A binder at this site has two chemical problems to solve: covering a partly hydrophobic helical surface, and satisfying the backbone hydrogen-bonding groups along a neighboring strand and loop. The target is a DUF1659 domain-containing protein from Romboutsia, and the binder is a nanobody, numbered sequentially rather than by an antibody scheme. Every structure here was predicted, and every outcome was computed from those structures rather than measured.

Target: MAVVATKNPSGLKLRLSAGKDPETDKLIVKSRTYGNVNPSASNDALYEVGEVIFNLMDSTKFSLLEVSRVDNTVLSA

Starting nanobody: QVQLVESGGGLVQAGGSLRLSCAASGFTSNDYIVAWYRQAPGKEREWVAAINIGNGKIKYADSVKGRFTISRDNAKNTVYLQMNSLKPEDTAVYYCYVITEDGYWGQGTQVTVSA

Folding the sequences together gives this model.
Amino acid sequence: MAVVATKNPSGLKLRLSAGKDPETDKLIVKSRTYGNVNPSASNDALYEVGEVIFNLMDSTKFSLLEVSRVDNTVLSA
Amino acid sequence: QVQLVESGGGLVQAGGSLRLSCAASGFTSNDYIVAWYRQAPGKEREWVAAINIGNGKIKYADSVKGRFTISRDNAKNTVYLQMNSLKPEDTAVYYCYVITEDGYWGQGTQVTVSA
Repeated sequence: MAVVATKNPSGLKLRLSAGKDPETDKLIVKSRTYGNVNPSASNDALYEVGEVIFNLMDSTKFSLLEVSRVDNTVLSA
Repeated sequence: QVQLVESGGGLVQAGGSLRLSCAASGFTSNDYIVAWYRQAPGKEREWVAAINIGNGKIKYADSVKGRFTISRDNAKNTVYLQMNSLKPEDTAVYYCYVITEDGYWGQGTQVTVSA
């Protein structure tokens, strides 16, 4: 039985640092995902969107750790 | 429920100006970013400008800095793109994109700049 893949629009995920917890000295990481990104967008275009979003955020306490493409492929048989 | 309507495109001579509008409805908060993109025939959609509706922060692509101005009117739920000193290479379909977890694109408005 052949599995069929349907490729839906991708998401863009930012991993952000909110600094270190003063009690544990561990990095506080937050993630935000933004939807309906063109699945065929180049890596350069996606990274640019990630930086734009980061630079426009309300808080300056965050650092940008990662920008990721989130695949949304539905598999069915 | 959520709807985006771009308007203000048209034909203009090089050196001219146009003002695009992106009217948004159906949003329940002001914590989102509106970005303008453009796509010329045969090219990848490219980012032009963005504004954070909540805090008013703005960023422009280098190719349009000094010529384009993005602004907002939160009472009308509308974002504007004032395009001055237009060049033939600015010819494209211009889209607004509301950057949220769900993400929303407008239908686009054509801008044509003749030499």

At the start, CDR3 lay along target residues Tyr34 to Asn36, while CDR1, CDR2 and framework Trp47 met the helical stretch from target Glu48 to Leu56. Each design was built on the best design so far and compared with it.

## Design 1: E101N

Glu101 in CDR3 shared a backbone-to-backbone hydrogen bond with target Gly35. With E101N the design ranked far worse, and no reliable binding pose emerged. Asparagine has the same backbone groups, so that bond does not explain the result. The shorter side chain may have altered the loop's preferred shape.

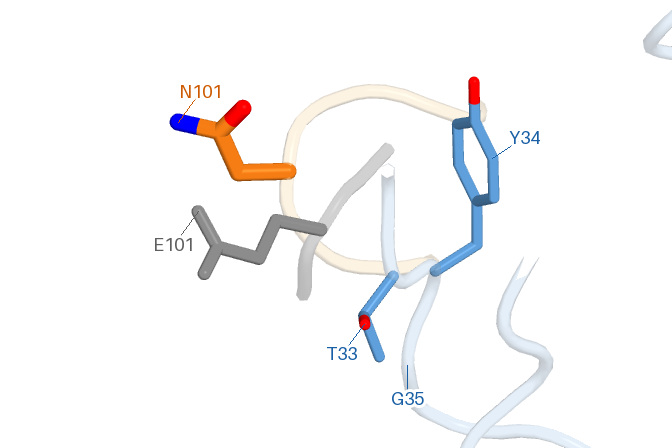
E101N beside target Thr33, Tyr34 and Gly35, with the old side chain gray, the new one orange and the target blue. The close-ups each come from a single predicted structure, whose polar contacts are dashed; only those that persist from model to model count as bonds in the text.

## Design 2: Y97F

Y97F removed the hydroxyl from CDR3 Tyr97, which hydrogen-bonded to the backbone of target Gly35. By the model, this design was far less likely to bind, and it could not be placed with confidence. Phenylalanine keeps the ring, so the missing polar tip was the probable cause.

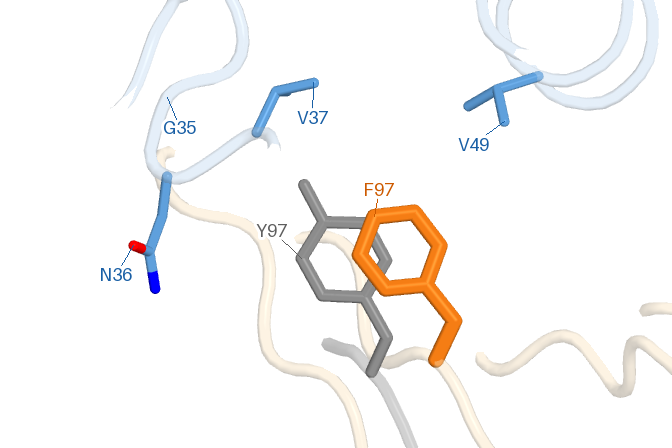
Y97F near target Gly35, Asn36, Val37 and Val49.

## Design 3: G103K

The backbone of CDR3 Gly103 hydrogen-bonded to target Asn36. G103K was predicted to be severely damaging and left the pose uncertain. Lysine may have brought a charge among nearby nonpolar target side chains, where shedding its water would be costly.

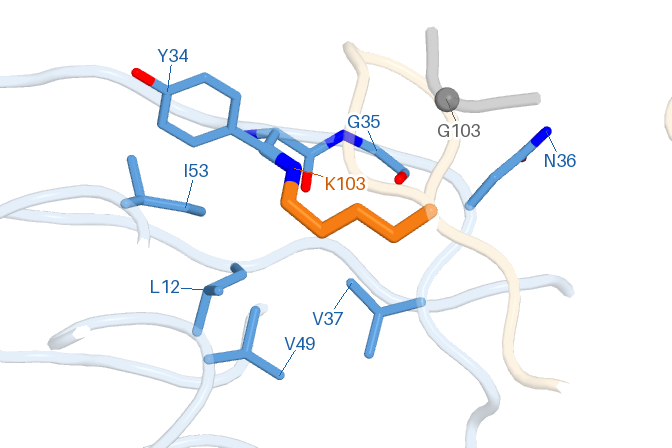
G103K amid target Leu12, Tyr34, Asn36, Val37 and Val49.

## Design 4: T100V

Thr100 in CDR3 also paired its backbone with target Gly35. T100V, which swaps a hydroxyl for a methyl, ranked far lower and gave no dependable complex. The hydroxyl perhaps supported the loop or preferred solvent, but the contacts do not settle this.

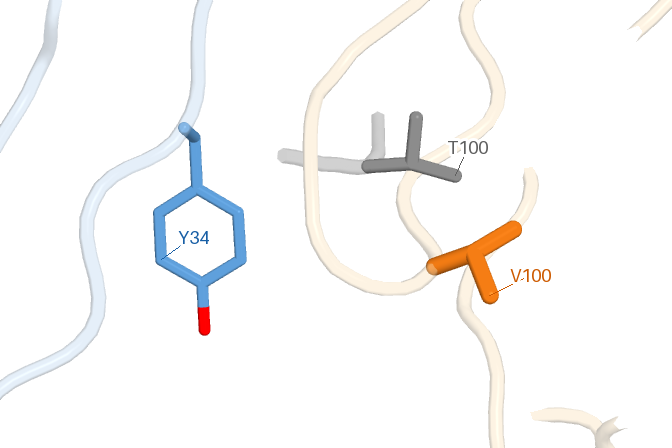
T100V next to target Tyr34.

## Design 5: N52I

In CDR2, Asn52 hydrogen-bonded to the backbone of target Leu56. The modelled interaction got much weaker with N52I, and no convincing pose remained. An isoleucine side chain cannot form that bond, which probably mattered.

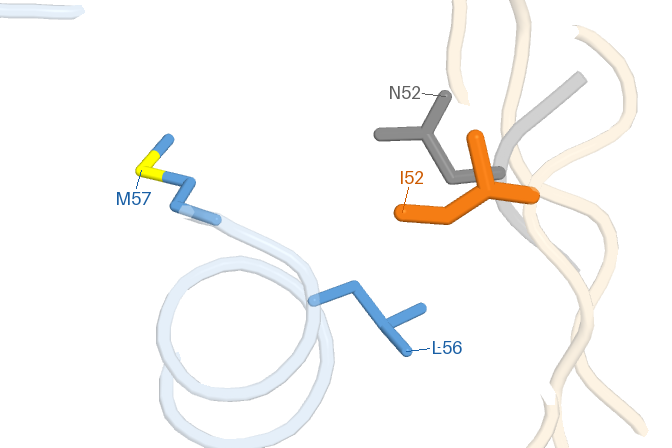
N52I near target Leu56 and Met57.

## Design 6: G103T

G103T placed a small polar side chain at Gly103, whose backbone bonded to target Asn36. The design ranked about the same and was not kept. Thr103 retained that bond and added others to the backbones of target Gly35 and Asn36. However, binder Tyr97 lost its bond to Gly35, and binder Glu44 let go of target Ser42, so gains and losses may have cancelled.

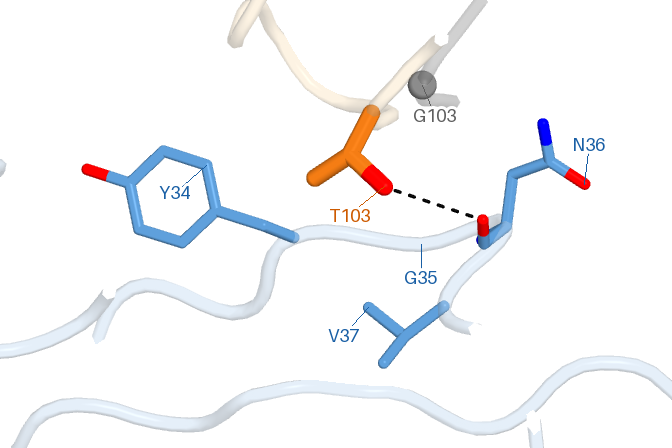
G103T along target Tyr34 to Val37.

## Design 7: I99E/G103L

I99E/G103L replaced CDR3 Ile99, which rested against target Tyr34 and Ile53, and Gly103, with its backbone bond to target Asn36. The pair ranked far worse, without a trustworthy pose. A carboxylate on a hydrophobic patch is a plausible cause, but branched leucine might also have fitted poorly. Neither was tested alone.

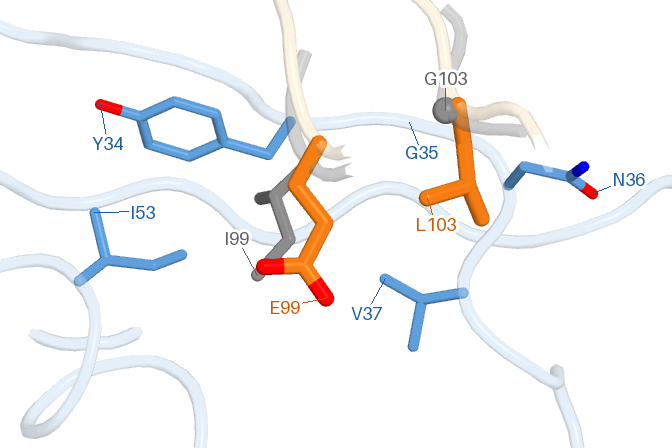
I99E/G103L laid onto the earlier design's pose, near target Tyr34, Asn36, Val37 and Ile53.

## Design 8: I99V

I99V trimmed one carbon from the side chain touching target Tyr34 and Ile53. It was predicted to be tolerated, with no clear gain, and Ile99 stayed. Valine reached both partners, suggesting that a smaller hydrophobic residue sufficed. Binder Glu44 again lost its bonds to target Ser42, at little apparent cost.

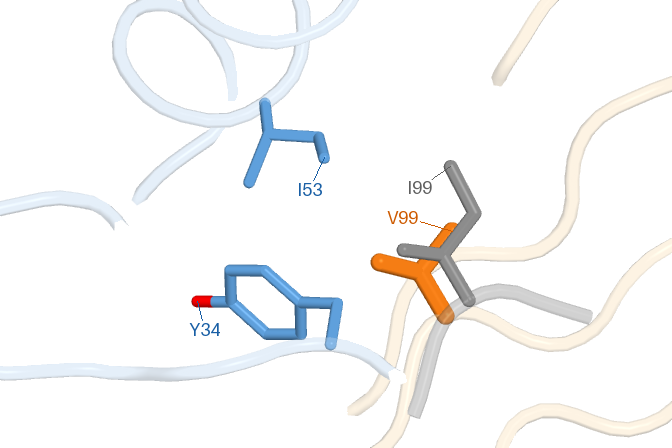
I99V against target Tyr34 and Ile53.

## Design 9: K59L

Lys59 in CDR2 lay against target Asn55. With K59L the design ranked better and became the best design so far. Leu59 kept that contact and also reached target Val52 and Leu56. A branched hydrocarbon probably suited this nonpolar helix face better than a charged chain.

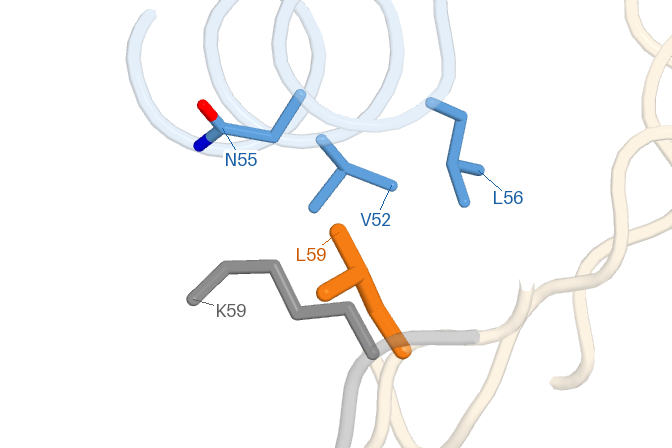
K59L facing target Val52, Asn55 and Leu56.

## Design 10: Y97R/D102N

Y97R/D102N changed two CDR3 residues: Tyr97, bonded to the backbone of target Gly35, and Asp102, which only grazed target Gly35 and Asn36. The modelled interaction got stronger, and both substitutions were carried forward.

Arg97 preserved the hydrogen bond, as phenylalanine could not, while Asn102 remained peripheral. In the framework, Tyr37 gained contact with target Val49, Trp105 with target Asn36, and Trp47 hydrogen-bonded to target Glu48. A more positive loop may suit this acidic target, but the credit cannot be divided between the substitutions.

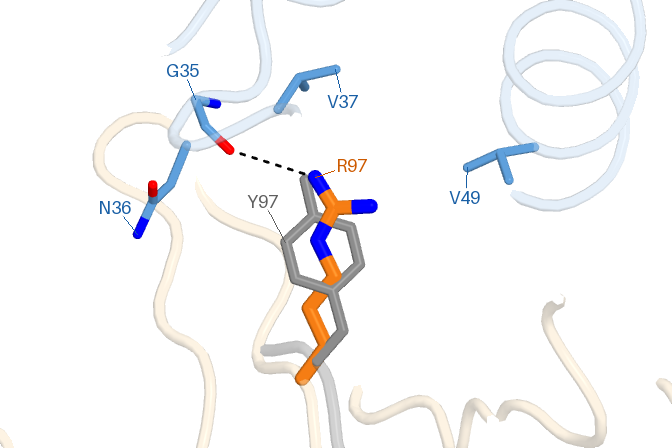
Y97R near target Gly35, Asn36, Val37 and Val49.

## Design 11: G103M

G103M gave a long, unbranched side chain to Gly103, still bonded through its backbone to target Asn36. It was predicted to be advantageous and joined the best design so far.

Met103 nestled against target Leu12, Tyr34, Val37 and Val49, kept the Asn36 bond and added a backbone bond with target Gly35. Binder Asn102 closed in on Gly35 and Asn36, although the new contacts of binder Tyr37 and Trp47 disappeared. Methionine probably filled a hydrophobic pocket that was unsuitable for charged lysine and largely beyond threonine's reach. Its flexibility might also distinguish it from leucine, which was tried only alongside I99E in an earlier background.

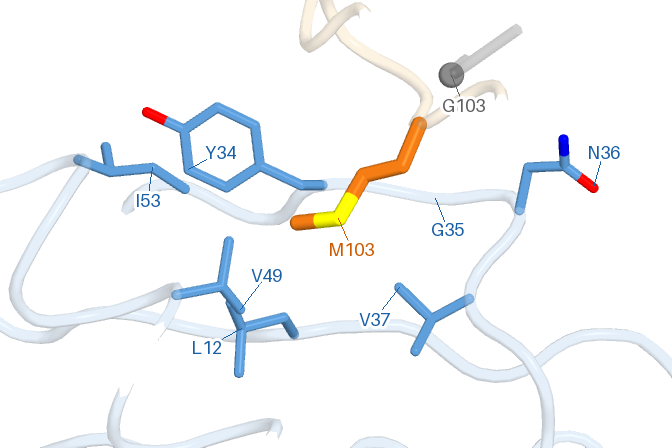
G103M among target Leu12, Tyr34, Val37 and Val49.

## Design 12: A50V/T100L

CDR2 Ala50 only brushed target Val52 and Leu56, and Thr100 by now made just slight contact with target Tyr34. A50V/T100L ranked lower and was dropped. Val50 pressed against both helix residues, while Leu100 skimmed target Arg32 and Tyr34. Added packing therefore did not guarantee a better rank. Losing the threonine hydroxyl would fit the T100V result, though crowding by Val50 was also possible.

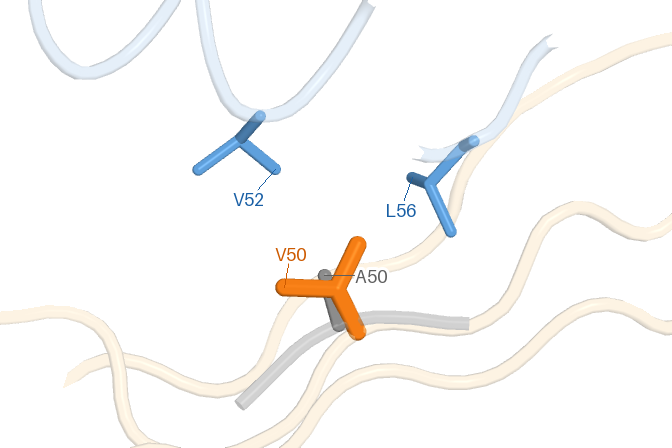
A50V facing target Val52 and Leu56.

## Design 13: E101Q

E101Q neutralized Glu101, whose backbone still paired with target Gly35. The ranking was essentially unchanged, and glutamate was retained. Gln101 made the same bond, so the charge appeared dispensable. Glutamine preserves the length that asparagine lacked, although the two were tested in different backgrounds.

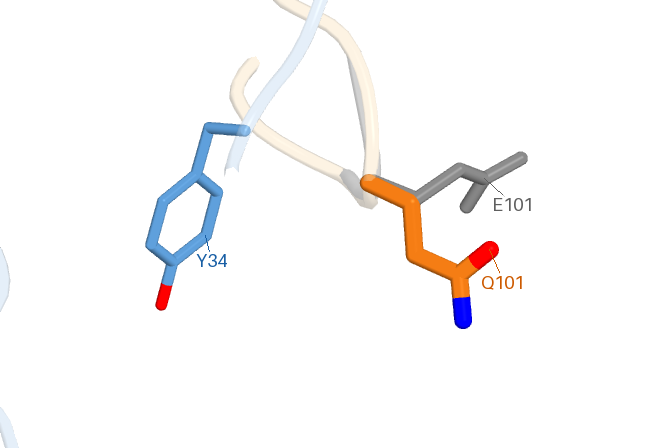
E101Q beside target Tyr34.

## Design 14: N52I

N52I was tried again, now that Asn52 both touched target Leu56 and bonded to its backbone. By the model, the design was less likely to bind, and it was set aside. Ile52 kept the packing but lost the bond, and binder Asn55 also lost its bond to that backbone. A new bond from binder Lys57 to the backbone of target Asn55 apparently did not compensate. The interface may have retained a pose this time because earlier substitutions supported it.

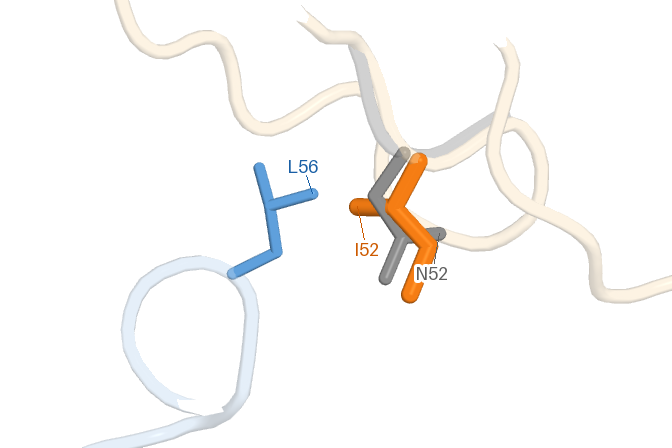
N52I against target Leu56.

## Design 15: R97V

At this stage, Arg97 made only marginal contact with target Val49. R97V ranked far worse and was discarded. Val97 found no lasting partner on the target, and binder Met103 lost contact with target Tyr34. Arginine may have supported the loop or contributed useful charge, roles that its sparse contacts would not reveal.

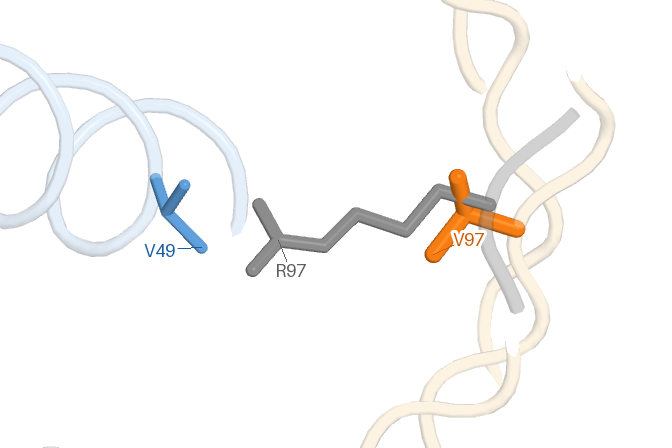
R97V near target Val49.

## Design 16: I58T

Ile58 in CDR2 scarcely touched target Leu56. I58T was predicted to be neutral and was not adopted. Thr58 stayed equally peripheral, which probably explains the tolerance. Binder Leu59 regained contact with target Val52, while binder Asn52 lost its packing against target Leu56.

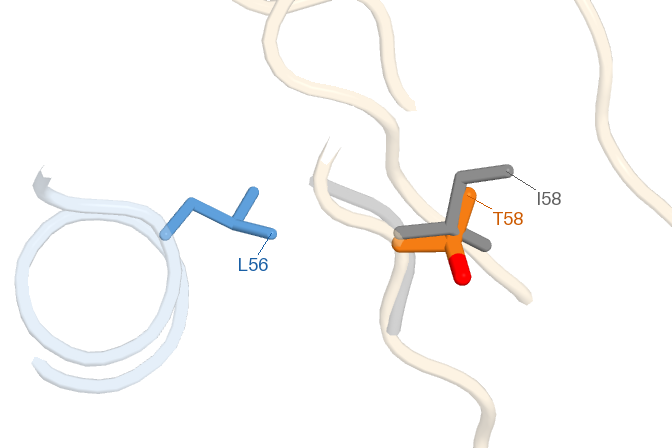
I58T near target Leu56.

## The resulting nanobody

The best design overall was design 11, carrying K59L/Y97R/D102N/G103M. It ranked far better than the start and had a confidently predicted interface.

Final sequence: QVQLVESGGGLVQAGGSLRLSCAASGFTSNDYIVAWYRQAPGKEREWVAAINIGNGKILYADSVKGRFTISRDNAKNTVYLQMNSLKPEDTAVYYCRVITENMYWGQGTQVTVSA

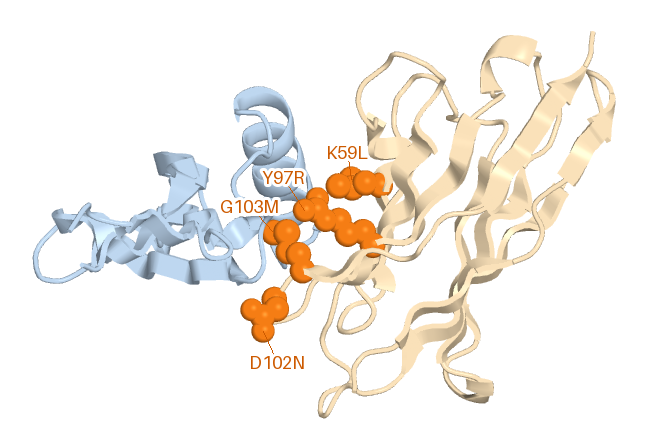
The final complex, with the target pale blue, the binder pale orange and side chains that differ from the start as orange spheres.

## What this target wants

The predictions favor hydrophobic cover in two regions. Against the target helix, binder Ile33, Trp47 and Leu59 supplied it. Beside the strand, binder position 99 accepted isoleucine or valine against target Tyr34 and Ile53, and Met103 reached the pocket lined by target Leu12, Tyr34, Val37 and Val49.

They also favor polar partners for the target's backbone. Binder Asn52 and Asn55 bonded to target Leu56, binder Lys57 to target Met57, and the backbones of binder residues 101 and 103 to target Gly35. Within CDR3, the predictions prefer a long side chain with a polar tip at 97, threonine at 100, and glutamate or glutamine at 101. Asn102 was favored only in combination with Arg97.

By the model, the choices to avoid are nonpolar replacements at binder positions 52, 97 and 100, asparagine at 101, lysine at 103 and, less certainly, glutamate at 99.